The binder covers two kinds of surface on its target, a lipoprotein SmpA/OmlA domain-containing protein from an unclassified Candidatus Omnitrophota bacterium. One is a leucine-bearing helical stretch near the N-terminus. The other is a set of strands beside a loop with two adjacent phenylalanines. Every structure and outcome described here is computed, not measured.

Target sequence: MRNALIISCLMLLAFASDCRAEGLDSLIELGRSQAEMQKQYAEETRAFEKVKKGIGAGAIAKGQTKDAIKTKYGEPVIAVKDSNGKREKWIYKPEASSFFKGIRAALVFTEEGLLDEARLEER

Starting binder, 85 residues in three helices: SFKEEIERSLVNRVEIIMNDPGVDDPRLRGKMMEYAREEAPFYASATIAIIELAGGKISDEELSDILNKFADRIFLAAYAKFPNQ

Here is the predicted structure of the unmutated complex.
């Protein structure tokens, strides 16, 4: 009884140690990758803040080109086309937001590359 | 297993992201989802490590936040790897 309990505890410790070591390596690698991306995340957050201000002030308006928006406000985090390739959606978000939670800005461009819609979203 | 449940949750979350913002290119979606499935075990291990470092107790909300952040990271890495243009 006592020996079986000791053996069970040793097996649990060995399992926990193996899982912890593997998971710790994953966390360390994620931390190094996050540090390398710090400048990119700061630029993305800055671009989002400019776009948020531009939407609120009405400076981002229907009919503006993709190039004009990029030049004035910066690169989106995501630029994707719909299934037909006719419209393009740009997402700006701060690093603090995820795709599931937090504020983001969405811009939609026509096939001709002209802004059709700009909005702030909170999830 | 618990790790496999986390892996499936991460893959499902990446799929949800692809549907919102309305990405419909099946070629890119397939490659991005294959990438997500390959990466999910790594992030599941990281999730388990976080839970263990927290003493095995995190709230459902805290776990959801971790999974959302990891799914974001998987999706953005896939997006960078398989750009539309």
């Amino acid at each position: 009884m006592r020996n079986a309990l000791i053996i069970s505890c040793l097996m649990l410790l060995a399992f926990a140690s193996d899982c912890r070591a593997e998971g710790l390596d994953s966390l360390i690698e994620l931390g190094r990758s996050q540090a390398e991306m710090q400048k990119q995340y700061a630029e993305e957050t800055r671009a989002f803040e400019k776009v948020k201000k531009g939407i609120g002030a009405g400076a981002i308006a229907k009919g503006q080109t993709k190039d004009a928006i990029k030049t004035k406000y910066g690169e989106p985090v995501i630029a994707v086309k719909d299934s037909n390739g006719k419209r393009e959606k740009w997402i700006y978000k701060p690093e603090a937001s995820s795709f599931f939670k937090g504020i983001r800005a969405a811009l939609v461009f026509t096939e001709e590359g002209l802004l059709d819609e700009a909005r702030l979203e909170e999830r | 297993s618990f790790k496999e449940e986390i892996e499936r949750s991460l893959v499902n979350r990446v799929e949800i992201i692809m549907n919102d913002p309305g990405v419909d290119d099946p070629r890119l979606r397939g490659k991005m989802m294959e990438y997500a499935r390959e990466e999910a075990p790594f992030y599941a291990s990281a999730t388990i490590a976080i839970i263990e470092l927290a003493g095995g107790k995190i709230s459902d909300e805290e776990l959801s936040d971790i999974l959302n952040k990891f799914a974001d990271r998987i999706f953005l890495a896939a997006y960078a790897k398989f750009p539309n243009q």

At the start, binder helix 2 lies against target Gly23, Ser26, Leu27 and Leu30, while helices 1 and 3 meet target Phe99 and Phe100. Each step modifies the template, the best design so far.

## Step 1: Ala49

Ala49Trp ranks far worse than the template. In helix 2, the alanine fits against target Gly23 and Leu27; with tryptophan, no reliable complex is predicted. A methyl group lets two helices approach closely, and an indole probably has no room there.

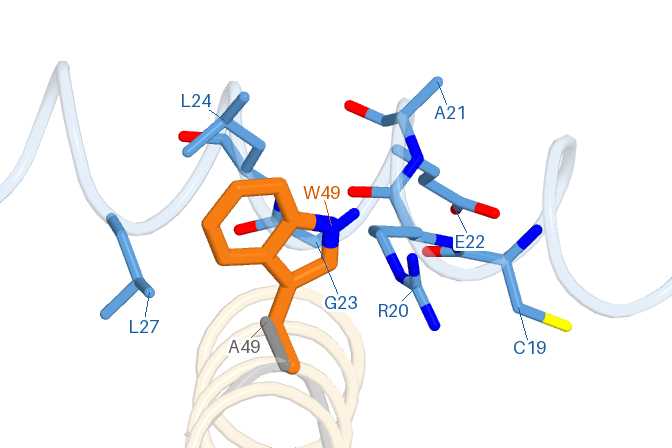
Ala49Trp laid onto the earlier pose near target Gly23 and Leu27, with the old side chain gray, the new one orange and target residues blue. Here and below, any dashes link polar atoms that lie close in one sampled model; the text goes by what most predictions agree on, which may be fewer bonds.

## Step 2: Tyr43 and Glu52

Tyr43Ile+Glu52Gln is computed to be unfavorable. In the template's helix 2, Tyr43 rests on target Leu30 and Glu52 forms a salt bridge with target Arg20. The variant has no trustworthy pose, and either the missing ring or the missing charge could be responsible.

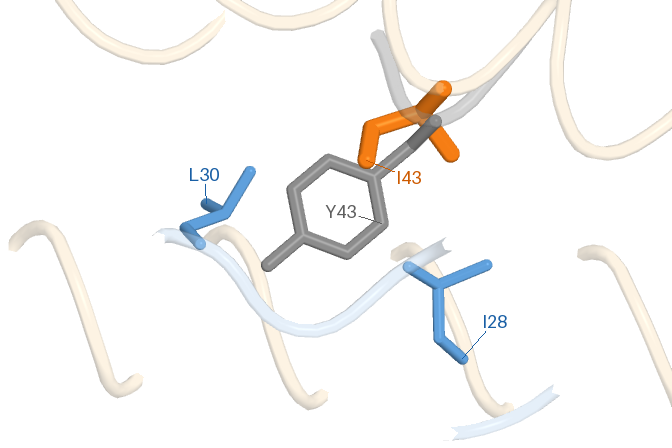
Tyr43Ile with target Ile28 and Leu30.

## Step 3: His79

Tyr79His ranks far better and is carried forward. Near the end of helix 3, histidine keeps tyrosine's contact with target Ile78 and its hydrogen bond to the target Ala79 backbone, and now also packs against Ala79. Elsewhere, binder Ala71 reaches target Phe100. The ring may sit better along this strand, though such modest changes do not fully explain the gain.

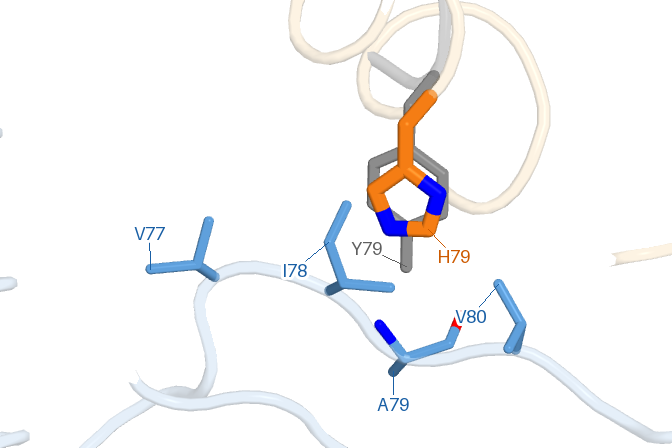
Tyr79His with target Val77, Ile78, Ala79 and Val80.

## Step 4: Asp25

With Asp25Glu, the design ranks worse. The aspartate, in the loop after helix 1, lies against target Val80, whereas glutamate only grazes Val80 and Lys81. The longer acid seems to fit less well, despite a new contact between binder Ser45 and target Glu22.

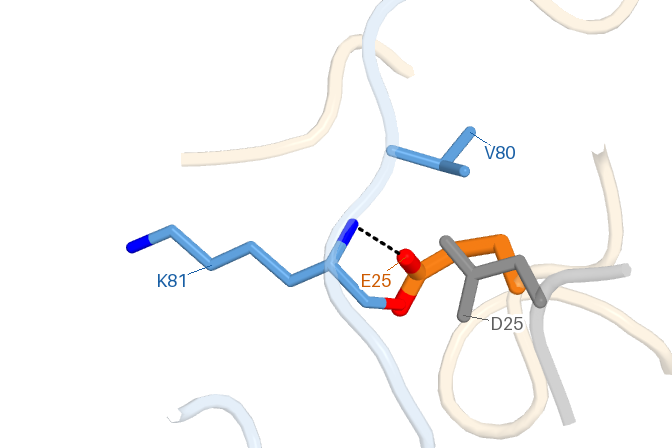
Asp25Glu with target Val80 and Lys81.

## Step 5: Asp24

Asp24Trp is computed to be strongly unfavorable. This loop aspartate makes a backbone hydrogen bond with target Lys89; tryptophan instead spreads over target Val80 through Ser83, and the pose shifts. Binder Asp72 and Asn84 gain polar contacts, but binder Pro21 loses its backbone bond to Lys89, and binder Val23 leaves target Ile78 and Phe99. The bulky ring appears to displace more than it adds.

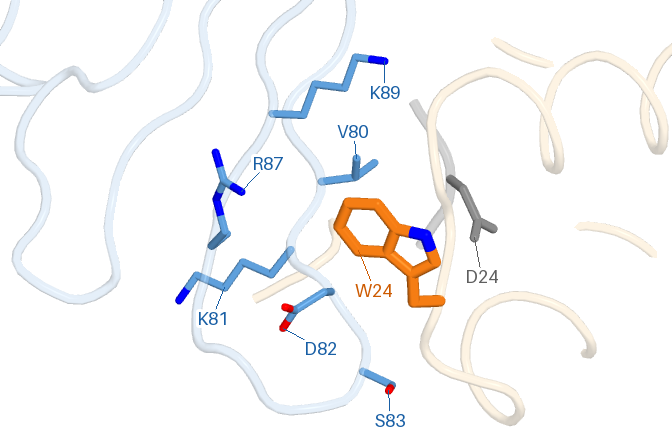
Asp24Trp, with the old binder laid onto the new pose, near target Val80 through Ser83 and Lys89.

## Step 6: Gly22 and Tyr43

The pair Gly22Val+Tyr43Phe ranks far worse. Loop residue Gly22 skims target Val80, Lys89, Ile91 and Arg104, while Tyr43 covers target Leu30. No dependable pose emerges for the variant. Valine may crowd or strain the turn, but the loss of the tyrosine hydroxyl cannot be ruled out as a cause.

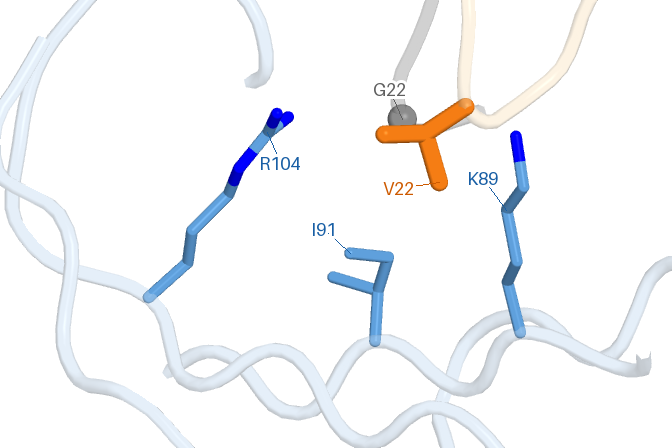
Gly22Val with target Lys89, Ile91 and Arg104.

## Step 7: Pro21

Pro21Leu is computed to be strongly favorable and joins the template. At the end of helix 1, proline's backbone hydrogen bond with target Lys89 gives way to leucine packing against target Ile91 and Phe99. The pose shifts: binder Val23 moves from Ile78 and Phe99 to Val80, binder Asp24 bonds to the target Ser83 backbone, and binder Ala71 leaves Phe100. Covering this hydrophobic patch with an aliphatic side chain plausibly outweighs the losses.

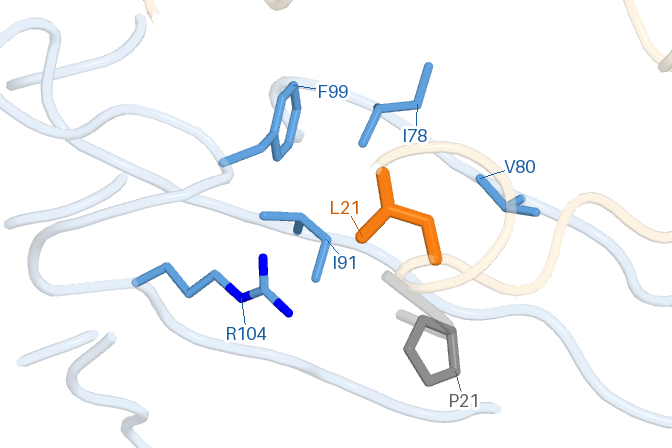
Pro21Leu with target Ile78, Val80, Ile91, Phe99 and Arg104.

## Step 8: Ile16 and Ala46

Ile16Tyr+Ala46Gln leaves the ranking about the same. In helix 1, tyrosine keeps isoleucine's contact with target Phe100 and adds a hydrogen bond to target Arg123. In helix 2, glutamine gives up alanine's contact with target Ser26 and only brushes target Leu13. The effects may cancel, or both may be small.

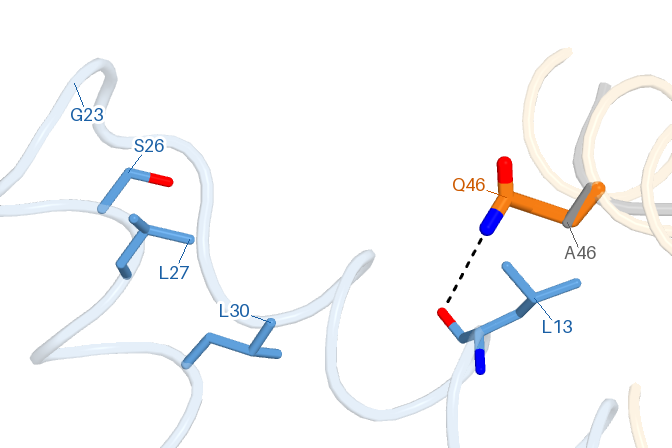
Ala46Gln with target Leu13, Ser26, Leu27 and Leu30.

## Step 9: Glu62

Glu62Gln is computed to be neutral. Neither side chain at this helix 3 position holds a lasting contact with the target, so the charge seems dispensable.

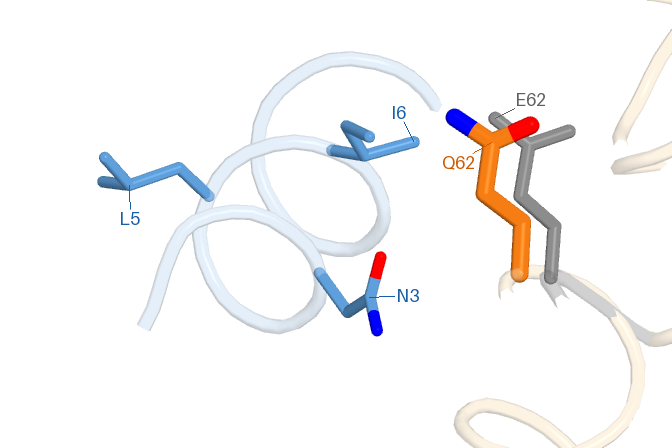
Glu62Gln with target Asn3, Leu5 and Ile6.

## Step 10: Ile50

Ile50Phe ranks level with the template. Both side chains meet target Leu27 from helix 2. The site evidently accepts a larger hydrophobic group, but the ring finds no additional partner.

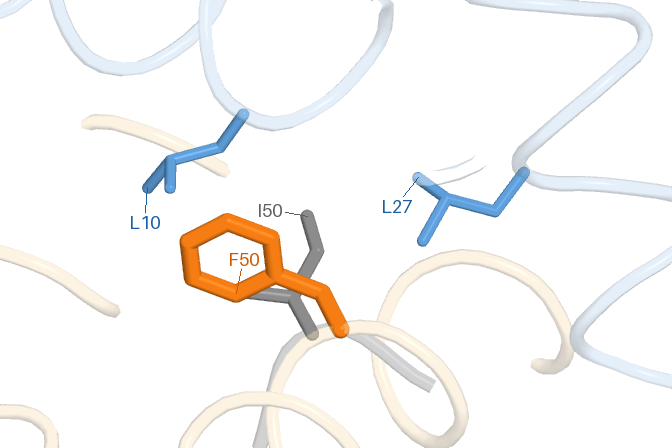
Ile50Phe with target Leu10 and Leu27.

## Step 11: Asp72 and Leu76

Together, Asp72Glu+Leu76Arg rank worse. In helix 3, glutamate keeps aspartate's salt bridge with target Lys93 and its contact with Phe99, but loses Ser98 and the hydrogen bond to the Phe99 backbone. Arginine keeps Phe99 but abandons leucine's contacts with target Val77 and Ile78, pairing with target Glu44 while approaching the like-charged Lys93. Binder His79 regains a bond to the Ala79 backbone. Either substitution could account for the decline.

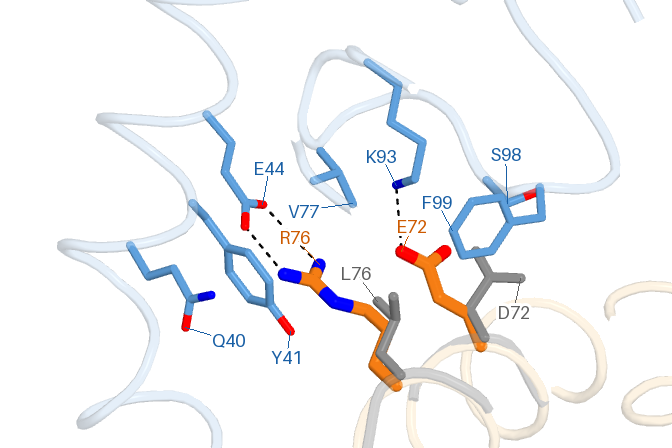
Asp72Glu+Leu76Arg with target Glu44, Val77, Lys93, Ser98 and Phe99.

## Step 12: Ala46

Ala46Ser makes no clear difference to the ranking. The contact moves from target Ser26 to Leu13, and binder Arg73 picks up target Ala14. Like step 8, this suggests that position 46 tolerates a polar side chain.

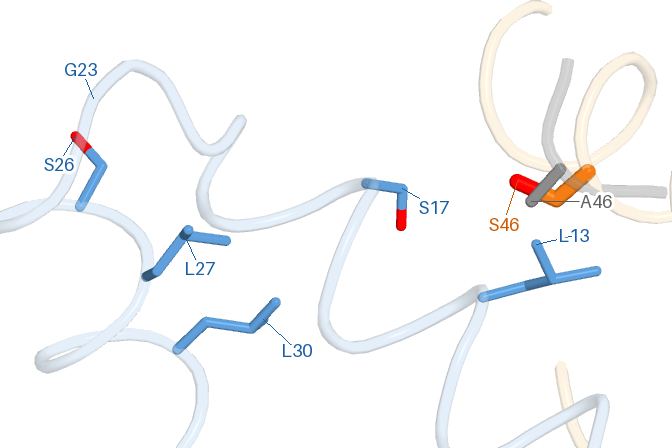
Ala46Ser with target Leu13, Ser26, Leu27 and Leu30.

## Step 13: Glu62

Glu62Asp ranks about the same as the template. The shorter acid, like glutamate and glutamine, has no consistent partner on the target.

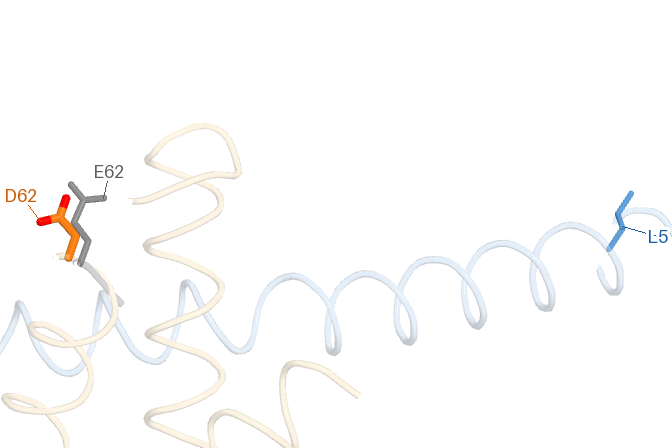
Glu62Asp with target Leu5.

## Step 14: Asp25

For Asp25Gln, the computed effect is neutral. In the current pose, aspartate only grazes target Ser83, and glutamine settles against it without benefit. Glutamate was unfavorable here, but on an earlier template, so the contrast cannot be assigned to charge alone.

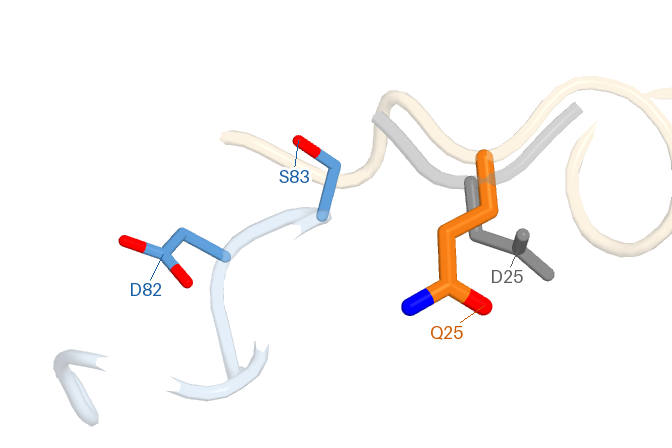
Asp25Gln with target Asp82 and Ser83.

## Step 15: Asn84

Asn84Met leaves the ranking essentially unchanged. In the binder's C-terminal tail, a glancing contact with target Val80 and Lys81 becomes an equally light one with Ser83. Methionine apparently finds little hydrophobic surface to cover.

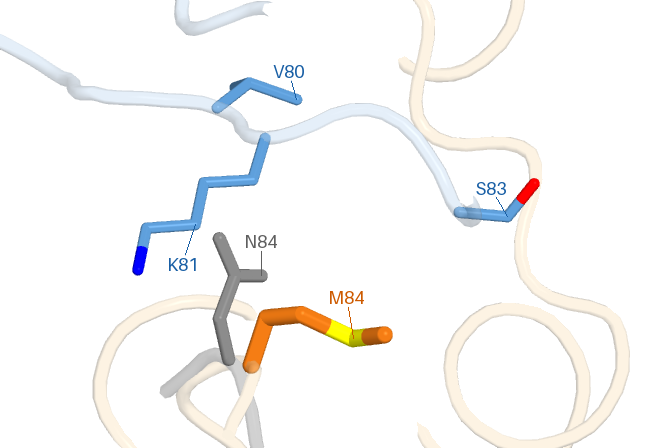
Asn84Met with target Val80, Lys81 and Ser83.

## Step 16: His79

His79Trp is computed to be neutral, so histidine stays. Tryptophan keeps target Ile78 and adds Val80, while binder Leu21 reaches Ile78 and binder Arg73 engages target Leu30. These extra contacts bring no gain. Since so large a ring is tolerated, smaller size alone is unlikely to explain histidine's advantage over tyrosine.

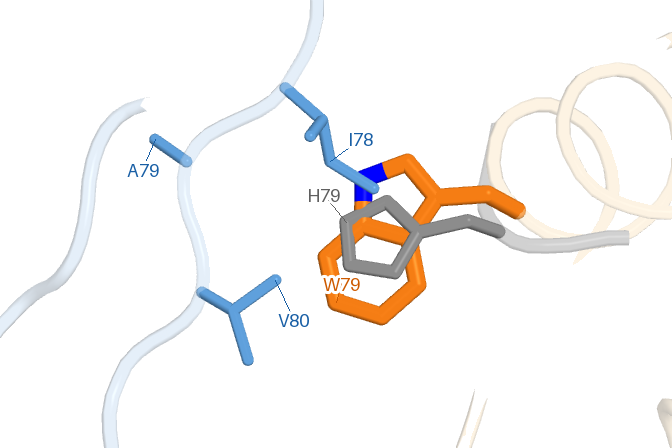
His79Trp with target Ile78, Ala79 and Val80.

## Step 17: Phe42 and Pro83

Phe42Met+Pro83Lys ranks better and is kept. In helix 2, phenylalanine spans target Ser26, Glu29 and Leu30, whereas methionine holds only Ser26. Binder position 83, in the tail, has no stable target contact before or after. The contacts do not explain the gain, and neither substitution can be credited alone.

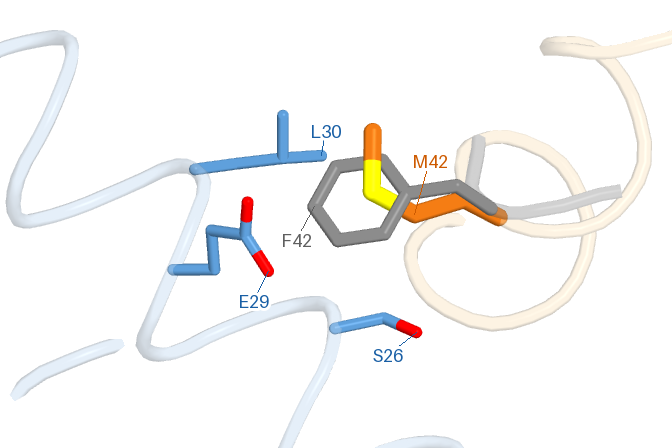
Phe42Met with target Ser26, Glu29 and Leu30.

## The resulting design

The best design carries Pro21Leu+Phe42Met+Tyr79His+Pro83Lys. It ranks far better than the starting binder, and its interface is predicted with confidence.

Final sequence: SFKEEIERSLVNRVEIIMNDLGVDDPRLRGKMMEYAREEAPMYASATIAIIELAGGKISDEELSDILNKFADRIFLAAHAKFKNQ

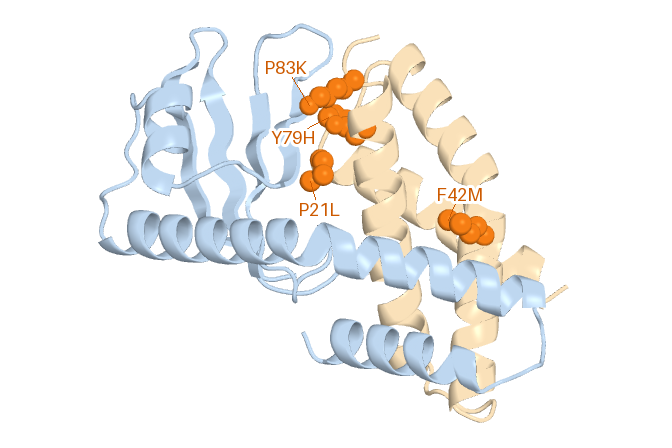
The whole final complex, with the target pale blue, the binder pale orange and side chains that differ from the start as orange spheres.

## What the target wants

The predictions favor hydrophobic coverage of target Ile78, Ile91, Phe99 and Phe100, supplied by binder Ile16, Ile17, Leu21, Phe75 and Leu76. The clearest single gains are leucine at binder position 21 and histidine at 79, where tryptophan does about as well. Around this patch, the modelled complex pairs binder acids with target bases: Asp20 with Arg104 and Arg123, Glu61 and Asp65 with Lys101, and Asp72 with Lys93. Of these acids, only Asp72 is varied, and never alone.

Against the target helix, the predictions favor a small residue at binder position 49 and accept isoleucine or phenylalanine at 50, with Tyr43 and Phe70 covering target Leu30. Binder positions 46, 62 and 84 tolerate the substitutions tried without gaining from them.

The predictions argue against tryptophan at binder positions 49 and 24, and against glutamate at 25, at least in the earlier pose. Binder Gly22, Tyr43, Glu52, Asp72 and Leu76 are best kept for now, although the evidence for each comes only from paired substitutions.